The target is an Lcl C-terminal domain-containing protein from bacteria.

Target sequence: MPASTRFIVLTNMSSAAVLDRETGLVWEQSPDGVDQYDLPNAHNHCNQLTTGGRLGWRLPTVQELGSLVDPTQSLPALPSGNPFINVQSGDYWSATTSGFSASQAWYVGFDYGYVNYAGEGSHRYAWCVRSGKGVDVQ

Starting minibinder sequence: MSLEEISEDEVLQFLQNFANLAPLYLELKKTDPDKAKKIRKAAKEMIAQGKKNNLDEEDLKAFGKKVKEILAQ

Predicted structure:
């Protein structure tokens, strides 16, 4: 699905959120491009958001975050023509703990689309997501 | 370890270190086999290097960059 039809900027959320029609998920249009978080603070940051006047924001799973990656693109590895802004060509936390330790979680590098894990005390960006249920597309 | 001894399954497993890359590679085997062959060769070289010395994050980023260069050809 081309980015122009896949991603819908939600005017009913003050154009601060994007519906991904491939997954039904709603993403921050402009994730925080300045601060990086250790994993507990990345969770807290997303859980406290009221972006677009809505609650229910969280860190994505690694599968959800990886669904945004276009393996043909880099710097960042996002679909051409996407409506996101302030996405850094760096590492983004997921909520998915590694199978090796509860103190490690997966992340996605949006420079080239690689997937890896790191200890919860290291600092990475957070890109928050929520369910698209109850969101009216106009 | 010779590149000839590295299986297609090992290549696919390695490509899973990159989101959505393994499916793209499988599609390229059908639509652009020359690019698929170049990606497979680069992956085999990286796998062989990793068996001699542990790969770090910068090695994986270098592979990712190489893939994008191949795709742009």

All structures here are computed models, and every statement about binding is a prediction from a modeled interface score, not a measurement.

## Mutant 1: Q49Y/K68R

Q49Y/K68R scores above the starting design. In the binder's fourth helix, K68 lies along the target loop from P71 to S74 and hydrogen-bonds to the backbone of target Q73 and Y112. R68 keeps those bonds, adds one to the backbone of P71, and shifts its close contacts from T72 and Q73 toward Y112. Arginine's guanidinium group can reach several carbonyl oxygens at once, which plausibly outweighs the loss of a salt bridge between binder K61 and target D111.

Position 49, in the third helix, has no lasting contact with the target as either residue. R68 is thus the likelier cause, although it is not tested alone. Both mutations are kept, and this design becomes the parent.

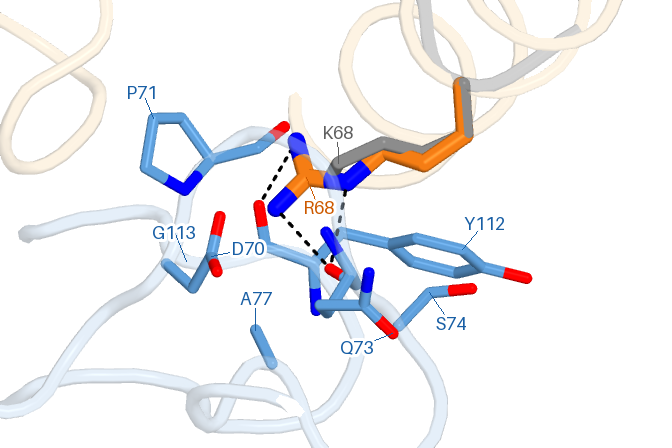
K68R beside target P71, Q73, S74 and Y112, with the old side chain in gray, the new one in orange and target residues in blue. The close-ups each come from a single predicted structure, whose polar contacts are dashed; some don't hold up in repeat predictions, and the text doesn't count them.

## Mutant 2: F18L/E57R/L60S

F18L/E57R/L60S is a large predicted loss, and the model cannot place the binder reliably. In the parent, all three residues touch target Y114: F18 from the loop after the first helix, and E57 and L60 from the fourth helix. E57 also hydrogen-bonds to target Y107 and Y114, while L60 reaches N116. Arginine might seem a better neighbor for the target's nearby D91, but it cannot accept hydrogen bonds as glutamate does. With smaller side chains at 18 and 60 as well, Y114 may lose too much of its support.

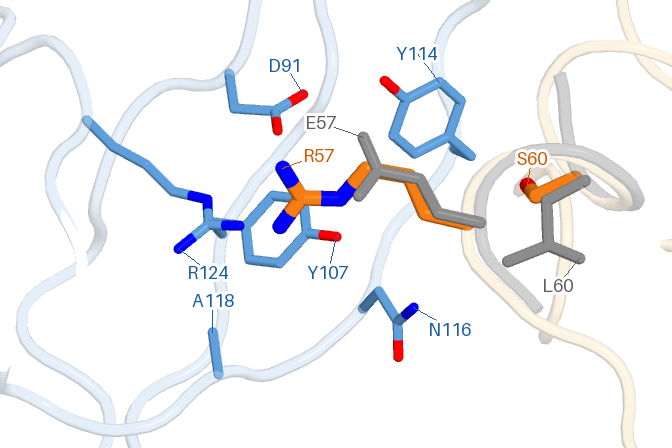
E57R and L60S overlaid on the parent's pose, near target D91, Y107, Y114 and N116.

## Mutant 3: L21F/L24F/K65E

L21F/L24F/K65E scores level with the parent. In the binder's second helix, F21 makes firm contact with target P71, which L21 only grazes, and F24 covers P71 and T72 as L24 does. In the fourth helix, E65 rests against target Y112 just as K65 does, suggesting that this contact depends little on charge.

Elsewhere, binder F18 reaches target G113, K61 regains its salt bridge with D111, and R68 adds a bond to the backbone of D70. These extra contacts bring no clear predicted benefit, so the parent stays.

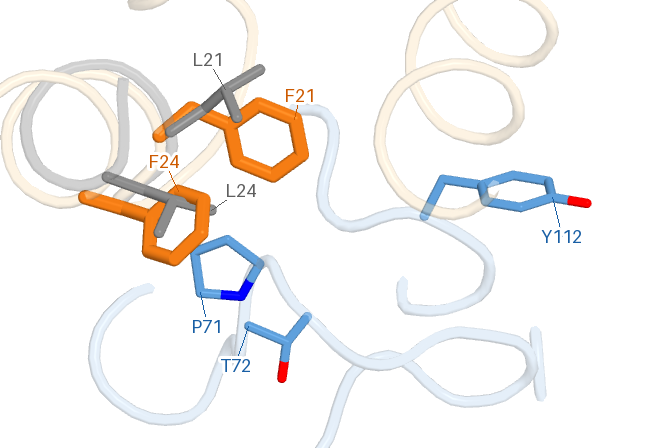
L21F and L24F next to target P71, T72 and Y112.

## Mutant 4: F18L/K65R

F18L/K65R comes out far behind in the prediction, with no dependable binding position. The parent's F18 and K65 lie against target Y114 and Y112, respectively. Arginine preserves the charge and long stem of lysine, and position 65 has already accepted glutamate in mutant 3. Suspicion therefore falls more on F18L, which replaces a broad aromatic face with a smaller branched group, though the pair cannot be separated here.

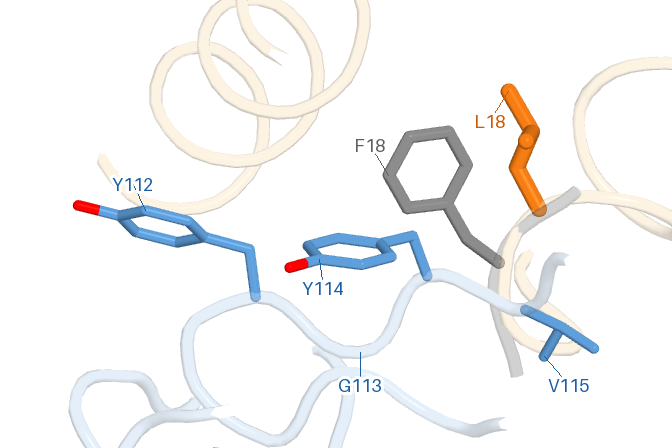
F18L superimposed on the parent's pose, beside target Y112, G113, Y114 and V115.

## Mutant 5: A19G/A43V/K66E

A19G/A43V/K66E scores far below the parent, and its placement on the target is uncertain. Of these binder residues, only A19 has steady target contacts: it nestles against G66 and V69 and forms a backbone hydrogen bond with G113. Glycine could still make that bond, but it removes the methyl group and makes the loop more flexible. That may explain the loss, although A43V and K66E could also disturb the binder's own helices.

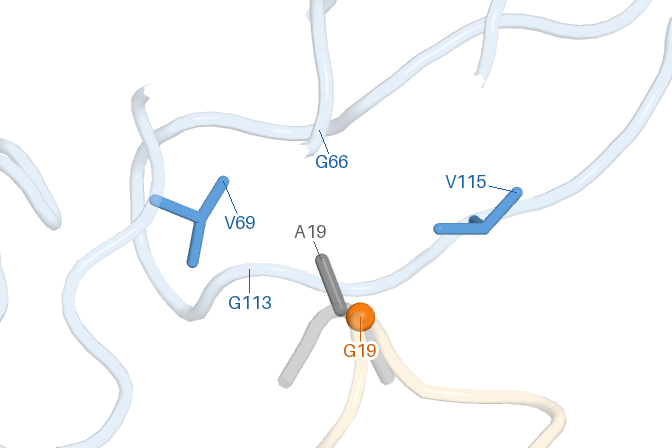
A19G mapped onto the parent's pose, among target G66, V69, G113 and V115.

## Mutant 6: F18L/K61D

F18L/K61D is predicted to bind much more weakly, and no convincing complex emerges. Binder F18 and K61 both contact target Y114 in the parent. Aspartate is too short to reproduce the hydrocarbon stem of lysine, and it brings negative charge toward target D111, with which K61 pairs in some of the models. Either this or the missing ring at position 18 could be responsible.

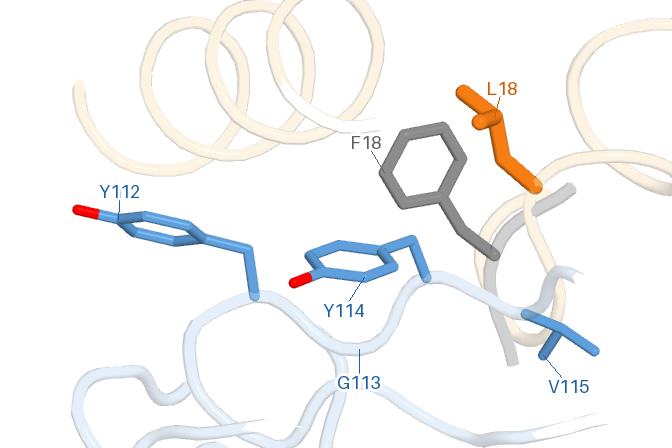
F18L shown on the parent's pose, with target Y114 and its neighbors Y112, G113 and V115.

## Mutant 7: N17D/R68V/L71V

By the score, N17D/R68V/L71V is markedly inferior, and the model finds no trustworthy fit. Binder N17, at the end of the first helix, bonds backbone to backbone with target V115, which aspartate could in principle also do. R68V is harder to accommodate, since valine has neither the reach nor the donors to bond to target P71, Q73 and Y112. L71V also shortens the binder side chain that meets target T72. The loss probably reflects a poorer grip on this target loop.

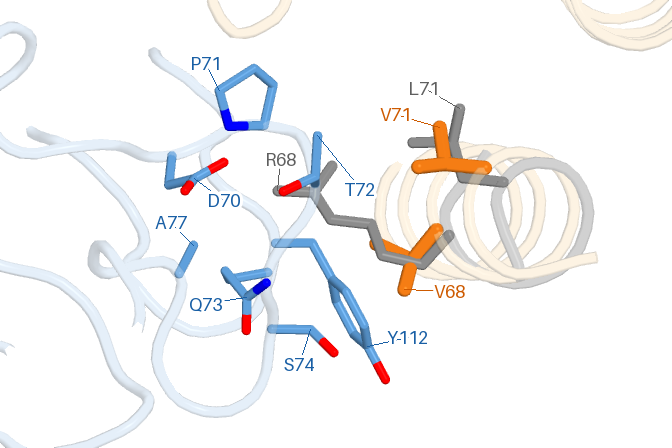
R68V and L71V overlaid on the parent's pose, along target D70 to S74 and Y112.

## Mutant 8: F18L/L71V

A large predicted loss follows F18L/L71V, which leaves the binder without a well-defined position. Both mutations preserve hydrophobic character but reduce size, at binder 18 against target Y114 and at binder 71 against target T72. Valine is also less comfortable in a helix than leucine. The result suggests that being nonpolar is not enough at one or both sites, and that shape and reach matter.

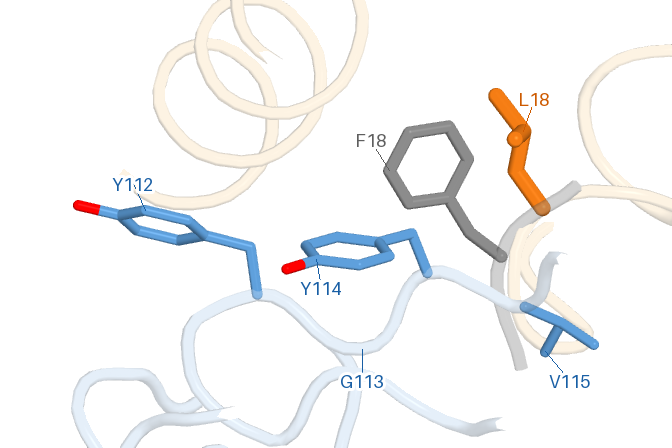
F18L placed on the parent's pose, facing the target stretch from Y112 to V115.

## Mutant 9: A19S/N20Y/R68H

A19S/N20Y/R68H falls far below the parent in score, with no reliable docking. In the binder loop, N20 hydrogen-bonds to the backbone of target G66 and V69 and touches P71. Tyrosine is probably too bulky to take over from this small amide, and serine at 19 adds a hydroxyl where a methyl group meets target V69. Histidine at 68 is too short to be expected to span arginine's backbone partners. Any of the three could contribute.

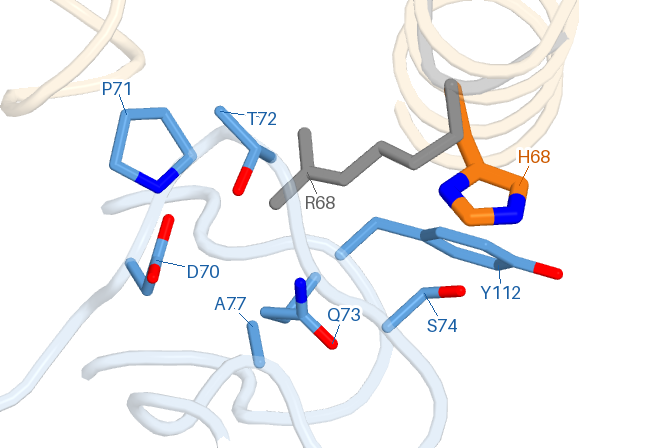
R68H superimposed on the parent's pose, near target P71, Q73, S74 and Y112.

## Mutant 10: F18G/L21V/L24M

F18G/L21V/L24M comes out well behind in the prediction, and the complex is no longer modeled with confidence. Glycine removes the entire side chain that binder F18 sets against target Y114, and it may loosen the loop. The other mutations alter the light contact of L21 with target P71 and the contact of L24 with P71 and T72. Since both of those positions accepted phenylalanine in mutant 3, F18G is the stronger suspect, though tolerating larger residues does not prove tolerance of these.

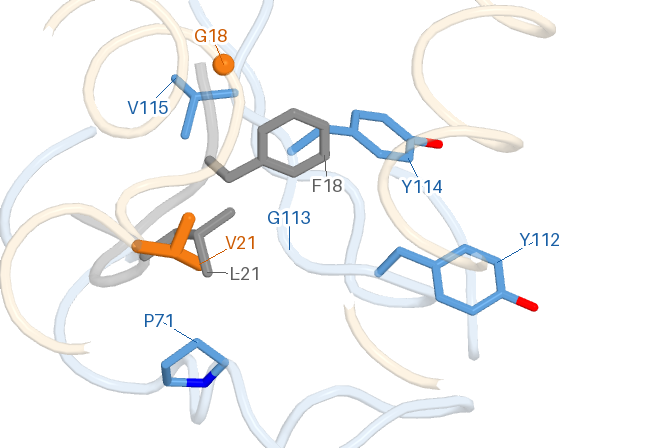
F18G and L21V mapped onto the parent's pose, near target P71 and Y114.

## Mutant 11: N20H/R68Q/L71S

The prediction for N20H/R68Q/L71S is much weaker binding, with no secure placement. Histidine and glutamine can both form hydrogen bonds, but backbone partners demand precise geometry. Binder H20 may miss target G66 and V69, while Q68 is shorter than arginine and has fewer donors for target P71, Q73 and Y112. Serine at binder 71 also gives up the nonpolar surface that meets target T72.

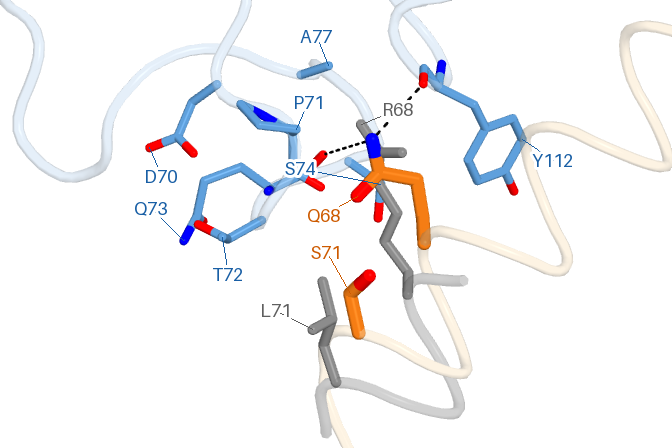
R68Q and L71S beside the target loop from D70 to S74 and Y112.

## Mutant 12: L3P/A19P/Q73E

L3P/A19P/Q73E is predicted to bind more tightly than the parent. Binder positions 3 and 73 lie at the chain ends and have no steady target contact before or after. P19 keeps alanine's contacts with target G66 and V69 and extends them to Y114 and V115. Lacking a backbone NH, it gives up the hydrogen bond to G113, but its ring fills more space and may stiffen the loop in a suitable shape.

Binder K61 also touches target D111 and restores the salt bridge, and R68 gains a bond to the backbone of D70, while L24 loses touch with T72. The K61 salt bridge and the D70 bond also appear in mutant 3 without a gain, so the fit of P19 is the more plausible explanation, though it is not isolated. All three mutations carry into the new parent.

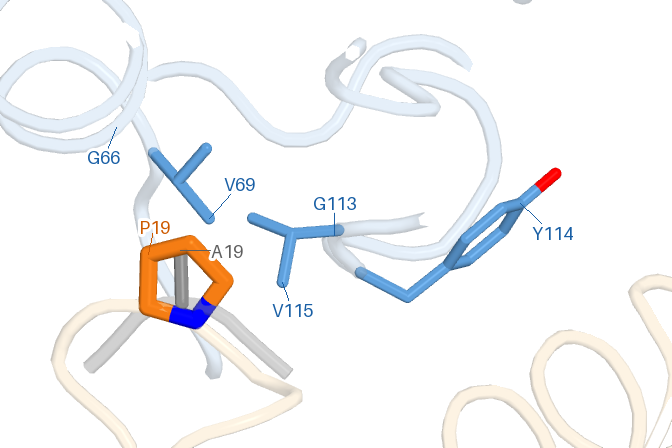
A19P among target G66, V69, G113, Y114 and V115.

## Mutant 13: P19N/N20I/R68L

P19N/N20I/R68L scores far below the new parent, and the model cannot settle on a binding arrangement. Asparagine replaces the snug ring of binder P19 with a flexible polar group. At 20 and 68 the change runs the other way, putting hydrocarbon where the parent donates hydrogen bonds to the target backbone, including that of G66, V69, D70 and Y112. Covering carbonyls without supplying partners is generally costly, and it may be so here.

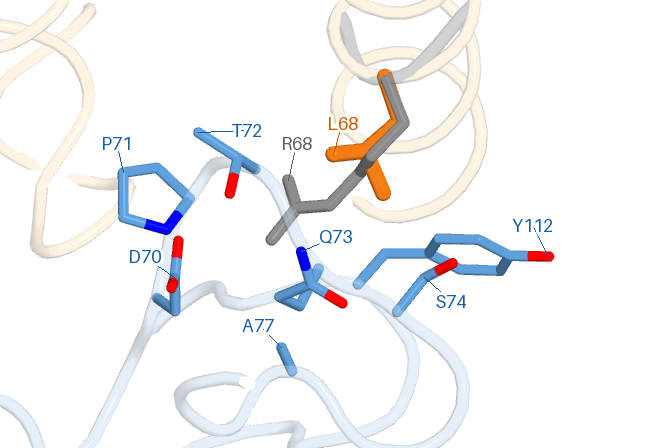
R68L overlaid on the parent's pose, near target D70, P71, Q73 and Y112.

## Mutant 14: F18E/N20S/L21D

F18E/N20S/L21D gives a steep predicted loss and no credible docked structure. Binder F18 and L21 lie against the rings of target Y114 and P71, and carboxylates are poor replacements because they resist leaving water. Serine at 20 remains polar but may fall short of the backbone of target G66 and V69. Together the mutations probably undo much of this loop's fit.

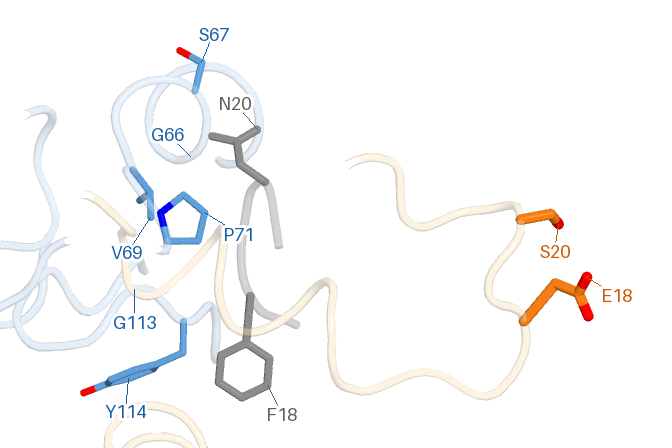
F18E and N20S shown on the parent's pose, near target G66, V69, P71 and Y114.

## Mutant 15: N17L/G64V/R68Y

N17L/G64V/R68Y is far inferior by the score, and its position on the target is unresolved. Binder G64, in the fourth helix, just brushes target Y112, so valine may crowd that ring. Tyrosine at 68 is long, but its lone hydroxyl is unlikely to replace arginine's network of backbone bonds. Binder N17 meets target V115 through the backbone, so the contacts say little about the effect of leucine there.

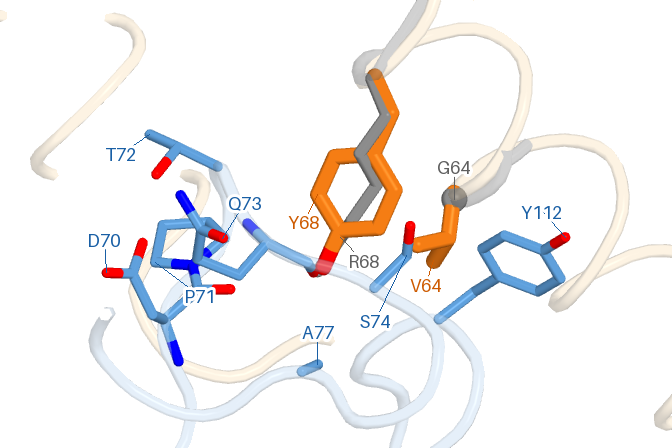
G64V and R68Y superimposed on the parent's pose, near target P71, Q73, S74 and Y112.

## Mutant 16: F18L/R68H

F18L/R68H comes out far behind the parent in the prediction. The model does place this binder, and L18 still touches target Y114, so leucine can fit there, at least alongside P19. H68, however, contacts and hydrogen-bonds only to target S74, losing arginine's bonds to the backbone of D70, P71, Q73 and Y112. Binder E57 gains a salt bridge with target R124 but no longer lies against Y114, and K61 loses its close packing with D111. The lost arginine network is the clearest explanation, although F18L may share the cost.

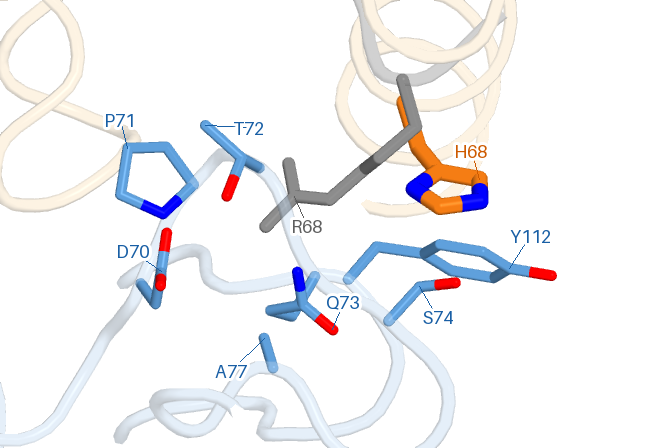
R68H beside target S74, with D70, P71, Q73 and Y112 nearby.

## The resulting design

The best design is mutant 12, which carries L3P/A19P/Q49Y/K68R/Q73E. It scores far above the starting design, and its interface is modeled with confidence.

Final sequence: MSPEEISEDEVLQFLQNFPNLAPLYLELKKTDPDKAKKIRKAAKEMIAYGKKNNLDEEDLKAFGKKVREILAE

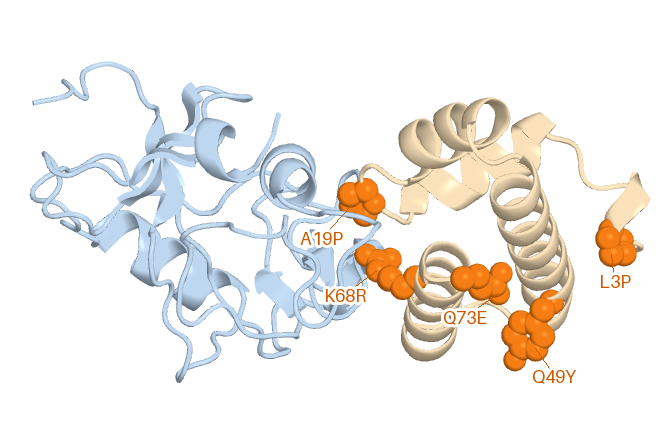
The final complex, with the target in pale blue, the binder in pale orange and the side chains that differ from the start as orange spheres.

Because every mutant combines mutations, the preferences at single positions are inferences. The predictions favor arginine at binder position 68, where it donates hydrogen bonds to the backbone of target D70, P71, Q73 and Y112. They also favor a closely fitted binder segment from 17 to 20: a backbone bond from 17 to target V115, phenylalanine at 18 against Y114, proline at 19 between V69 and Y114, and asparagine at 20 bonding to the backbone of G66 and V69.

Around this core, the best-scoring design keeps binder E57 for hydrogen bonds to target Y107 and Y114, L60 against Y114 and N116, K61 paired with D111, a small G64 beside Y112, and L71 against T72. Binder positions 21 and 24 appear to accept leucine or phenylalanine near target P71, and 65 either lysine or glutamate. The predictions argue against replacing R68 or N20, shrinking the side chains around target Y114 and T72, and putting acidic groups at binder 18, 21 or 61.